# Changing a minibinder against a Bacillus tetratricopeptide repeat protein

The target is a tetratricopeptide repeat protein from Bacillus.

Target sequence: MLDYLNPLENGKERANFRELAMKIKKDQEKLTGLLEYYFNFFYGMHEFENYEYLNAITLYKRAEKKLSLVSDDIERAEFNYKMAEIYYHMKQTHMSMHHIAQAIECYREKDTYTVREIQCSFVIGLNYIDMGCPEKAIPHFEHALEKAADNSTKRLKGSALYNLGLSYFHNEELAQAITHFNDSIRAFREQGYEHLSVVGYFMSEVTATHDEVRRGHTASIGYSA

Starting binder: MSILELLKEFIELFFRFRFDDDDDDDDDDDDPDPDDFFFFTGTDDDEGYPLYGLMIRALRRLS

Predicted structure:
């Protein structure tokens, strides 16, 4: 019922988008050079956001064949960032790290792309966690947090604190993990992202339970029986 | 009619999906999955700035 008042905009636009994509695909022989690059890259981003990862990587790889035609360094960095995103999702950590290194190098040189620099640091740290090296992830998330604290108009501070908590959790530093998860909860709340704070609540409780089991707190069972 | 004009419409419509604030109301009950990539990194759409810049660059180059 709630979508009834807006079905014309949402439904028509989604149907128009997919119809337009199919129309372009039927004329793909005319799609050469930069046109081919932009279609495949943007349609790939659409597929990625709809969780169609195999379709997305196929489209991105078609765009990659034309990447040499893209001379703008920010556009090239955006392509590399998106490749790193999807390779991370597909658990291809080596490929993800290769692409993110190229992207962060460009963004670091630009004053107006601090958000992307932070996001690159997140991708690097997440890859290290997946590699079983949470201790290597921590400095990248600390760097991201420092950048976010100086420019925190957005949810990135909460995400940085959460990712630090996750790193400490995997590094078996459970008190530090709980502290950072709780800091993430507060940051999300303060920035108007209260709905995201539930993740920190969940992980703080999971971490406390893990800490209790690790310490062997079964005394109540052993003596009360 | 032309493939170029279709592509420009495609890019502009892609952008419109990203900046529709009507979907960002207060009664959004979707709890984030702790494993969701966009929770860890933020989305392009939260700020819109990197994606908006990308769209503008692409449209200028195609002009």
């Amino acid at each position: 019922m709630l979508d009834y008042l807006n079905p014309l905009e949402n439904g028509k636009e989604r149907a128009n988008f997919r119809e337009l994509a199919m129309k372009i695909k039927k004329d793909q022989e005319k799609l050469t050079g930069l046109l081919e690059y932009y279609f495949n890259f943007f349609y790939g981003m659409h597929e990625f956001e709809n969780y169609e990862y195999l379709n997305a990587i196929t489209l991105y790889k078609r765009a990659e064949k034309k990447l040499s035609l893209v001379s703008d360094d920010i556009e090239r960095a955006e392509f590399n960032y998106k490749m790193a995103e999807i390779y991370y999702h597909m658990k291809q950590t080596h490929m993800s790290m290769h692409h993110i290194a190229q992207a962060i190098e460009c963004y670091r040189e630009k004053d107006t792309y601090t958000v992307r620099e932070i996001q690159c640091s997140f991708v690097i740290g997440l890859n290290y966690i997946d590699m079983g090296c949470p201790e290597k992830a921590i400095p990248h998330f600390e760097h991201a947090l420092e950048k976010a604290a100086d420019n925190s108009t957005k949810r990135l501070k909460g995400s940085a604190l959460y990712n630090l908590g996750l790193s400490y959790f995997h590094n078996e530093e459970l008190a530090q993990a709980i502290t950072h998860f709780n800091d993430s909860i507060r940051a999300f709340r303060e920035q108007g992202y209260e709905h995201l704070s539930v993740v920190g609540y969940f992980m703080s409780e999971v971490t406390a339970t893990h800490d209790e089991v690790r310490r062997g707190h079964t005394a109540s069972i052993g003596y009360s029986a | 009619m032309s493939i170029l004009e279709l592509l420009k419409e495609f890019i502009e419509l892609f952008f419109r999906f990203r900046f529709d604030d009507d979907d960002d109301d207060d009664d959004d009950d979707d709890d984030p999955d702790p494993d969701d990539f966009f929770f860890f990194t933020g989305t392009d759409d939260d700020e819109g700035y990197p994606l908006y810049g990308l769209m503008i660059r692409a449209l200028r180059r195609l002009s």

All structures and outcomes here are computed predictions, untested by experiment.

## Step 1

What does L62T do to the starting binder, which serves as the reference until a better design replaces it?

It is predicted to be harmless but no help, so the reference stays. Binder L62, at the end of helix 3, rests against target Y38, whereas threonine only grazes target L35. The leucine's contact seems dispensable.

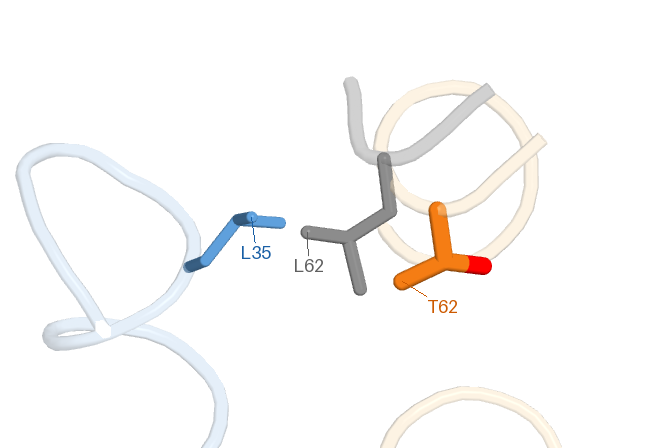
L62T near target L35, with the old binder laid onto the new pose, the old side chain gray, the new one orange and target residues blue. Here and below, any dashes link polar atoms that lie close in one sampled model; the text follows the consensus of the predictions, so the two can differ.

## Step 2

How does the binder fare with E9F+F39Y+Y49H+L51V?

The calculation strongly disfavors the set, and it is dropped. In the reference, binder F39 in helix 2 nestles among target Y162, F188, L196 and V199, and binder E9 meets target L20, while binder Y49 and L51 make little contact. An added hydroxyl might suit F39's largely nonpolar surroundings poorly, but the variant cannot be placed reliably, so no single change can be blamed.

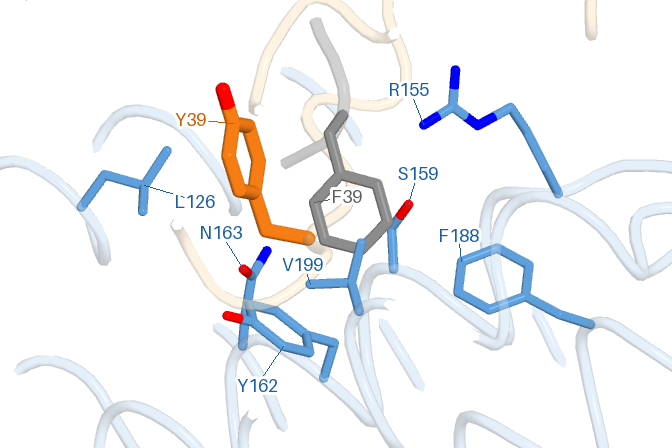
F39Y, with the variant laid onto the earlier pose, among target residues including Y162, F188 and V199.

## Step 3

What follows from L13N in helix 1?

It is predicted to strengthen binding and enters the reference. The leucine touches target E13, N16 and F17, while asparagine lies against target F17 and L20. Binder L7 also gains target Y38. A small polar side chain may suit this partly polar patch, though the contacts do not clearly explain the gain.

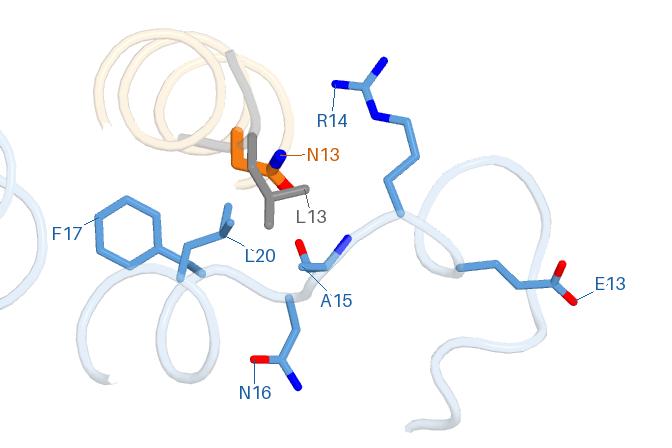
L13N beside target E13, N16, F17 and L20.

## Step 4

How does F14Y+P34L+T41S+L54M compare with the reference?

It is computed to be unfavorable and is set aside. Binder Y14 keeps the phenylalanine's contacts and adds a hydrogen bond to target E49, while binder L34 and S41 meet target V199 and R155, respectively. However, the pose shifts, and binder position 54 leaves target F41, F42, M45 and E78 to lie against I74 and E75. Losing that largely hydrophobic seat may outweigh the gains, though the changes are not separated here.

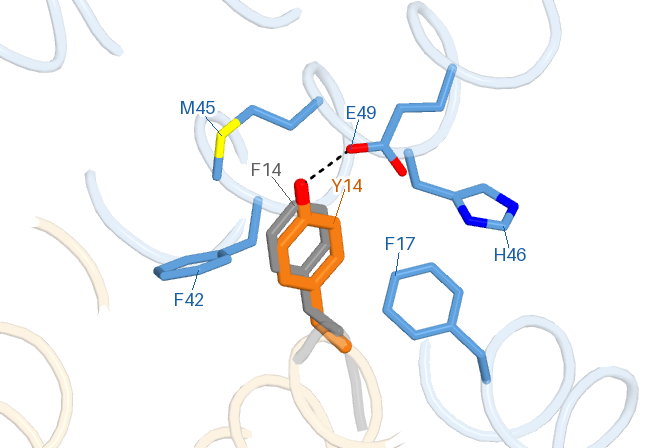
F14Y with target F17, F42, M45, H46 and E49.

## Step 5

What happens when R61E reverses a charge in helix 3?

Binding is predicted to weaken, so the arginine stays. Binder R61 forms salt bridges with target D72 and E75, hydrogen-bonds to target Y38 and leans on target L34. Glutamate keeps only a faint touch on L34 and Y38. An acidic side chain is probably a poor match for this acidic patch.

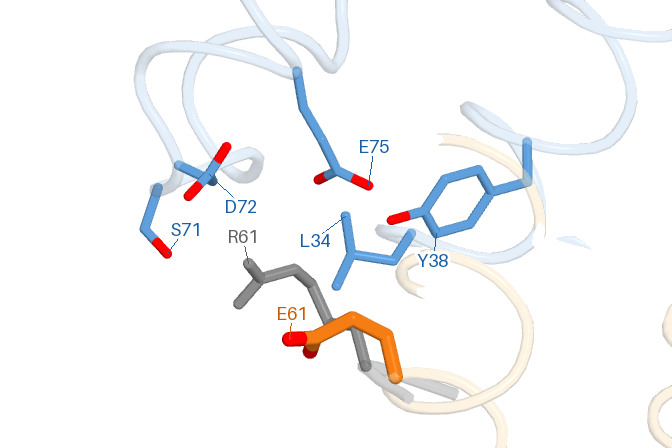
R61E with target L34, Y38, S71, D72 and E75.

## Step 6

What is the effect of G53R, also in helix 3?

The calculation favors it, and it is carried forward. The glycine has no stable partner, but arginine reaches a target loop, hydrogen-bonding to T112, including its backbone, and lying against Y113. Its length and hydrogen-bond donors likely provide an extra anchor.

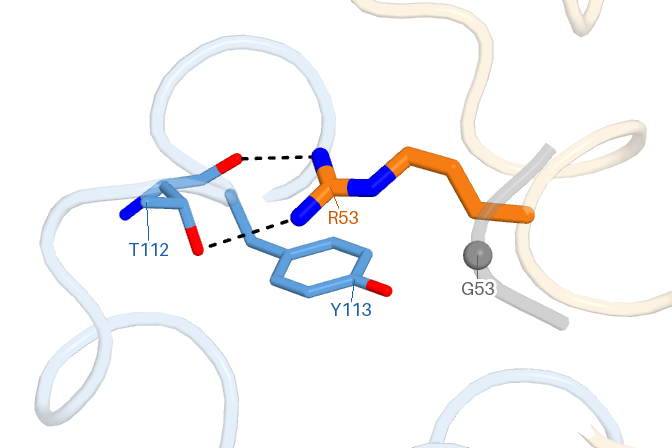
G53R beside target T112 and Y113.

## Step 7

Where does N13E+R16S+F37I+D44N leave the design?

The combination is predicted to be harmful and is not kept. Binder E13 stays near target F17 and L20, but binder S16 loses the arginine's salt bridge to target E13. Binder N44 likewise gives up bridges to target K82 and R116. In a shifted pose, binder position 37 moves from the patch around target Y88 to Y162 and V199. Lost charge pairs and altered packing could both contribute.

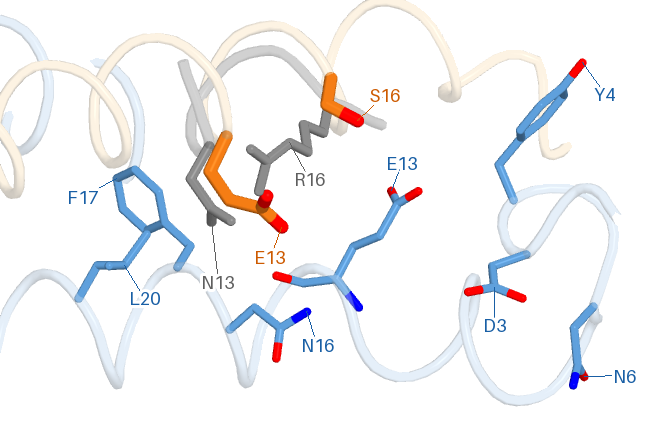
N13E and R16S with target residues including E13, N16, F17 and L20.

## Step 8

What does D44N do alone?

It is computed to be unfavorable, and the reference stands. Binder D44 in helix 3 pairs with target K82 and R116, although the target's acidic E49 and E85 are close. Neutral asparagine only brushes target K82, E85 and Q119. The salt bridges appear to be worth more than relief from repulsion, which may explain part of step 7.

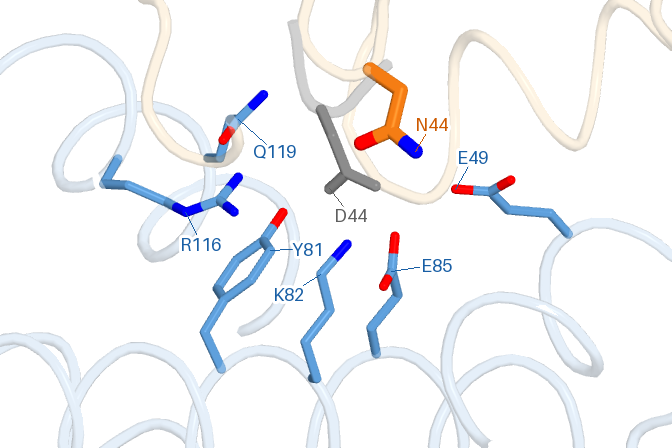
D44N among target E49, K82, E85, R116 and Q119.

## Step 9

How does the loop between binder helices 2 and 3 respond to G42Y?

The change is disfavored by the calculation, so glycine remains. Binder G42 skims target Q119, R155 and L156. Tyrosine makes fuller contact with Q119, but the pose moves, separating binder P32 from target L196 and binder F37 from target E85. The loop may need glycine's small size or flexibility.

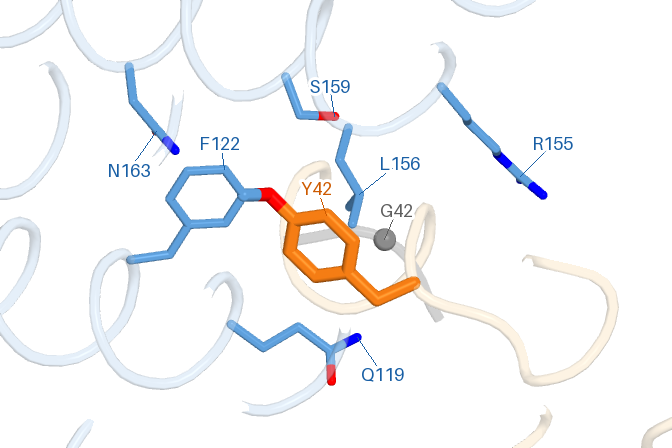
G42Y with target residues including Q119, R155 and L156.

## Step 10

What comes of L7M+F14W+F17L+G48Y?

The set is predicted to be helpful and becomes the reference. In helix 1, binder M7 keeps target L35, Y38 and F39 and adds I24. Binder W14 retains target F17, F42, M45 and H46 but not E49, and binder L17 trades target E13 and R14 for target F17. Binder Y48 finds no lasting partner. A better hydrophobic fit along helix 1 is plausible, but no one change can take the credit.

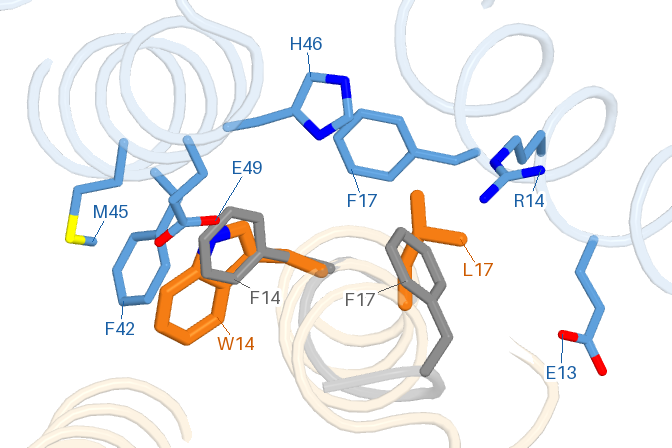
F14W and F17L with target E13, R14, F17, F42, M45, H46 and E49.

## Step 11

Does I3V+N13A+P34L+T41S alter the prediction?

It is computed to be roughly neutral and is not adopted. Binder V3 keeps target K30 but swaps I24 and L35 for D27. Binder A13 loosens from target L20, binder L34 loses target V199 and F202, and binder S41 lacks the backbone hydrogen bond to target Q119. The contacts do not explain why these losses cost so little.

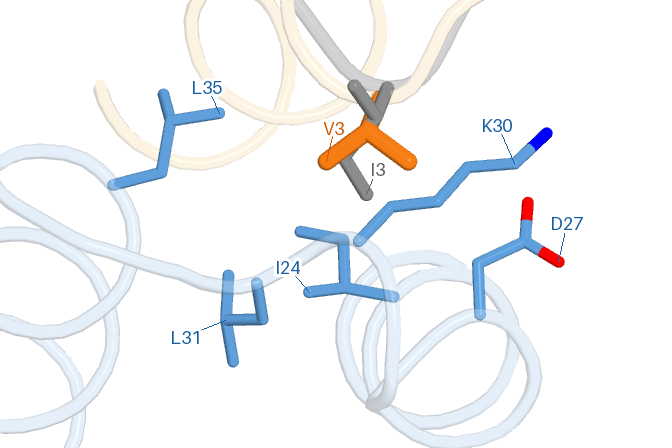
I3V near target I24, D27, K30, L31 and L35.

## Step 12

What does the calculation make of L6Y+D22Q+T41W+D45Y?

It is predicted to be harmless, without improving on the reference, and is left out. Binder W41 keeps the backbone bond to target Q119, hydrogen-bonds to target Y81 and spreads over E85, Y88, F122, V123 and L126. Binder Y45 loses the aspartate's hydrogen bond to target Y193, binder Y6 keeps the leucine's partners, and binder Q22 stays off the interface. Gains and losses may cancel, or the added contacts may be worth little.

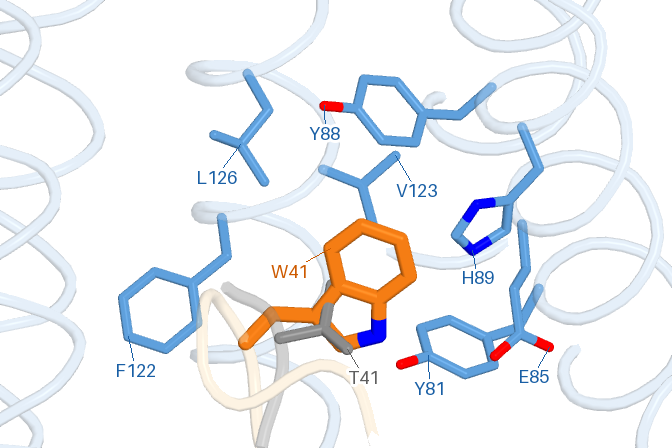
T41W among target Y81, E85, Y88, H89, F122, V123 and L126.

## Step 13

How does A58I in helix 3 turn out?

It is predicted to weaken binding, so alanine stays. Isoleucine keeps target Y38 and F42 and adds E75, but elsewhere binder W14 loses target H46 and binder D46 loses its salt bridge to target R155. The branched side chain may be too bulky here, disturbing contacts farther away.

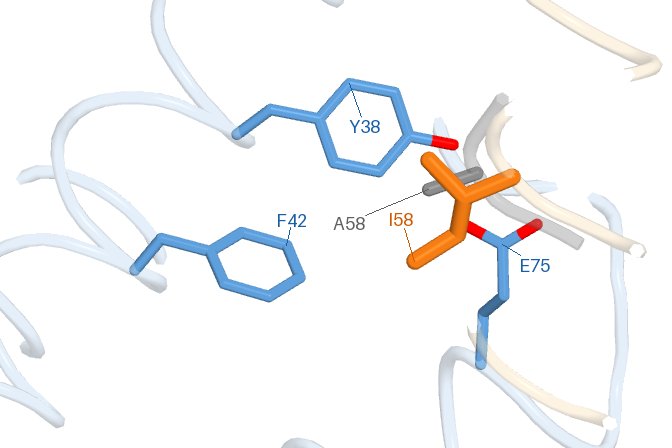
A58I against target Y38, F42 and E75.

## Step 14

What results from D20R, a charge reversal in the loop after helix 1?

The computed effect is about neutral, and the reference is unchanged. Binder D20 sits near the like-charged target E13, while arginine sits near the like-charged target R14. One repulsion seems simply to replace another.

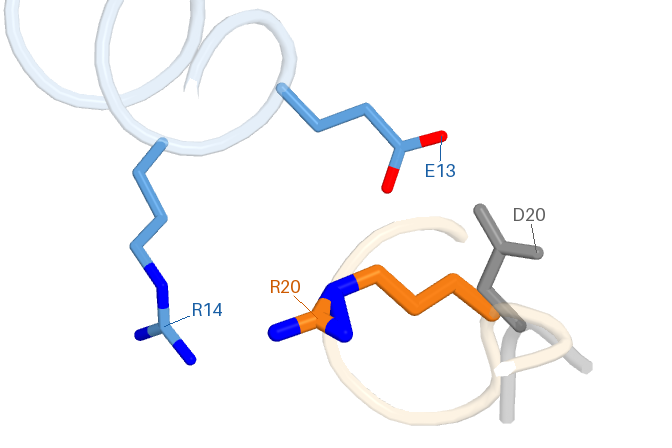
D20R near target E13 and R14.

## Step 15

How does the design respond to P34Y+D46M+R57P+R61I?

The set is predicted to be very harmful and is discarded. Binder M46 and P57 lose salt bridges to target R155 and D72, respectively. The pose shifts, with binder Y34 meeting target L196 instead of V199 and F202, though binder I61 still touches target L34 and Y38. Proline may also distort helix 3, but its share of the damage is unknown.

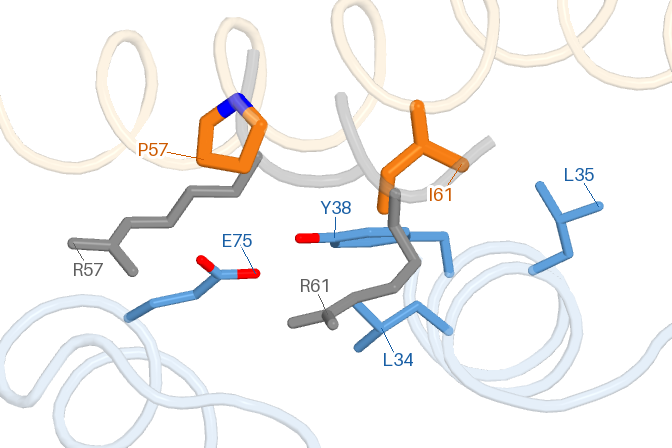
R61I and R57P, with the old binder laid onto the new pose, near target L34, L35, Y38 and E75.

## Step 16

What is the outcome of E9L+D45M+R53F+A58L?

It is computed to be highly unfavorable, and the reference holds. Binder L9 keeps target L20, but binder M45 lets go of target R155 and Y193, and binder F53 of target T112 and Y113. Binder L58 loses target F42 in a shifted pose. Removing polar anchors and crowding position 58 would fit steps 6 and 13, though neither cause is isolated.

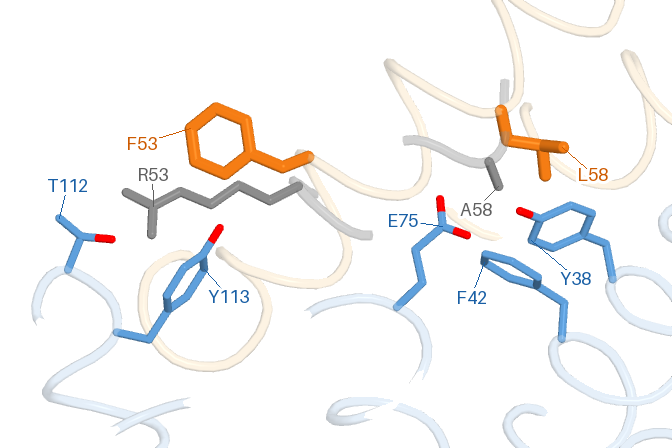
A58L and R53F with target Y38, F42, E75, T112 and Y113.

## Step 17

What does L54M in helix 3 do by itself?

It is predicted to weaken binding greatly, so leucine stays. Methionine keeps target F41, F42, E75 and E78 and exchanges M45 for Y38. The binder also repositions, parting its W14 from target H46 and its P32 from target V199. The local contacts hardly explain so large a loss, but leucine's branched shape may set the helix's seating, consistent with step 4.

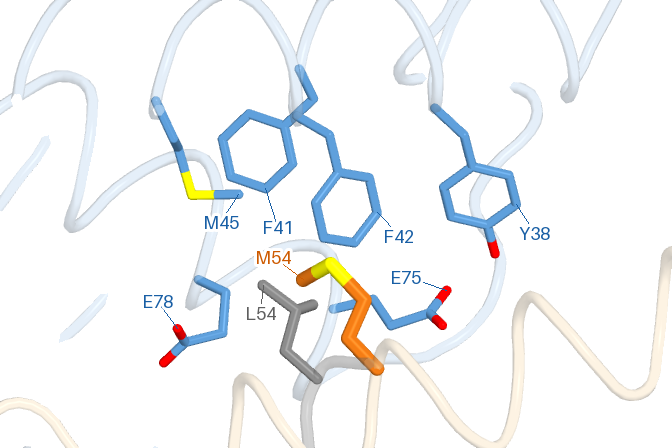
L54M among target Y38, F41, F42, M45, E75 and E78.

## The resulting design

The best design carries L13N, G53R and L7M+F14W+F17L+G48Y. The calculation favors it far above the start and models its interface with confidence.

Final binder: MSILELMKEFIENWFRLRFDDDDDDDDDDDDPDPDDFFFFTGTDDDEYYPLYRLMIRALRRLS

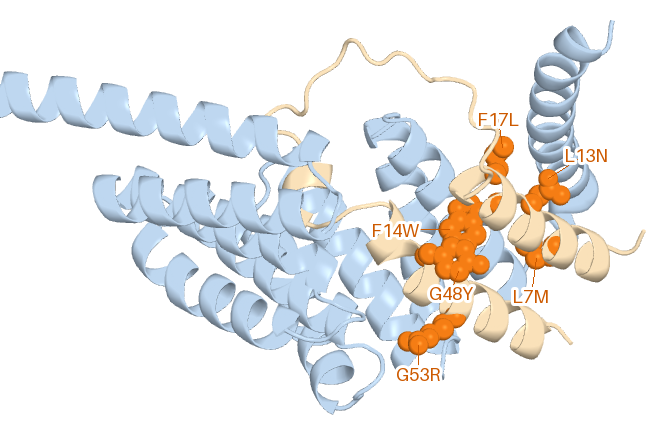
The whole final complex, with the target pale blue, the binder pale orange and side chains that differ from the start as orange spheres.

## What this target wants from a binder

The predictions favor a hydrophobic face on binder helix 1, where M7, F10, I11, W14 and L17 cover the surface around target F17, I24, F39 and F42. Beside it, asparagine is preferred to leucine at binder position 13. In helix 2, the binder's aromatic F39 and F40 cover target L126, Y162, F188 and V199.

On binder helix 3, they favor leucine at 54 and a small alanine at 58, both against target F42, surrounded by matched polar groups. Binder R53 reaches target T112, R57 pairs with target D72, and D46 pairs with target R155. Single changes also support aspartate at binder position 44 and arginine at 61, although their salt bridges are absent from the final model.

The predictions argue against methionine at binder position 54, bulk at 42 or 58, an acid at 61 and removal of the charge at 44. Every variant with a shifted pose is disfavored, even when it gains contacts, so added contacts look most promising when they leave the binder seated as it was.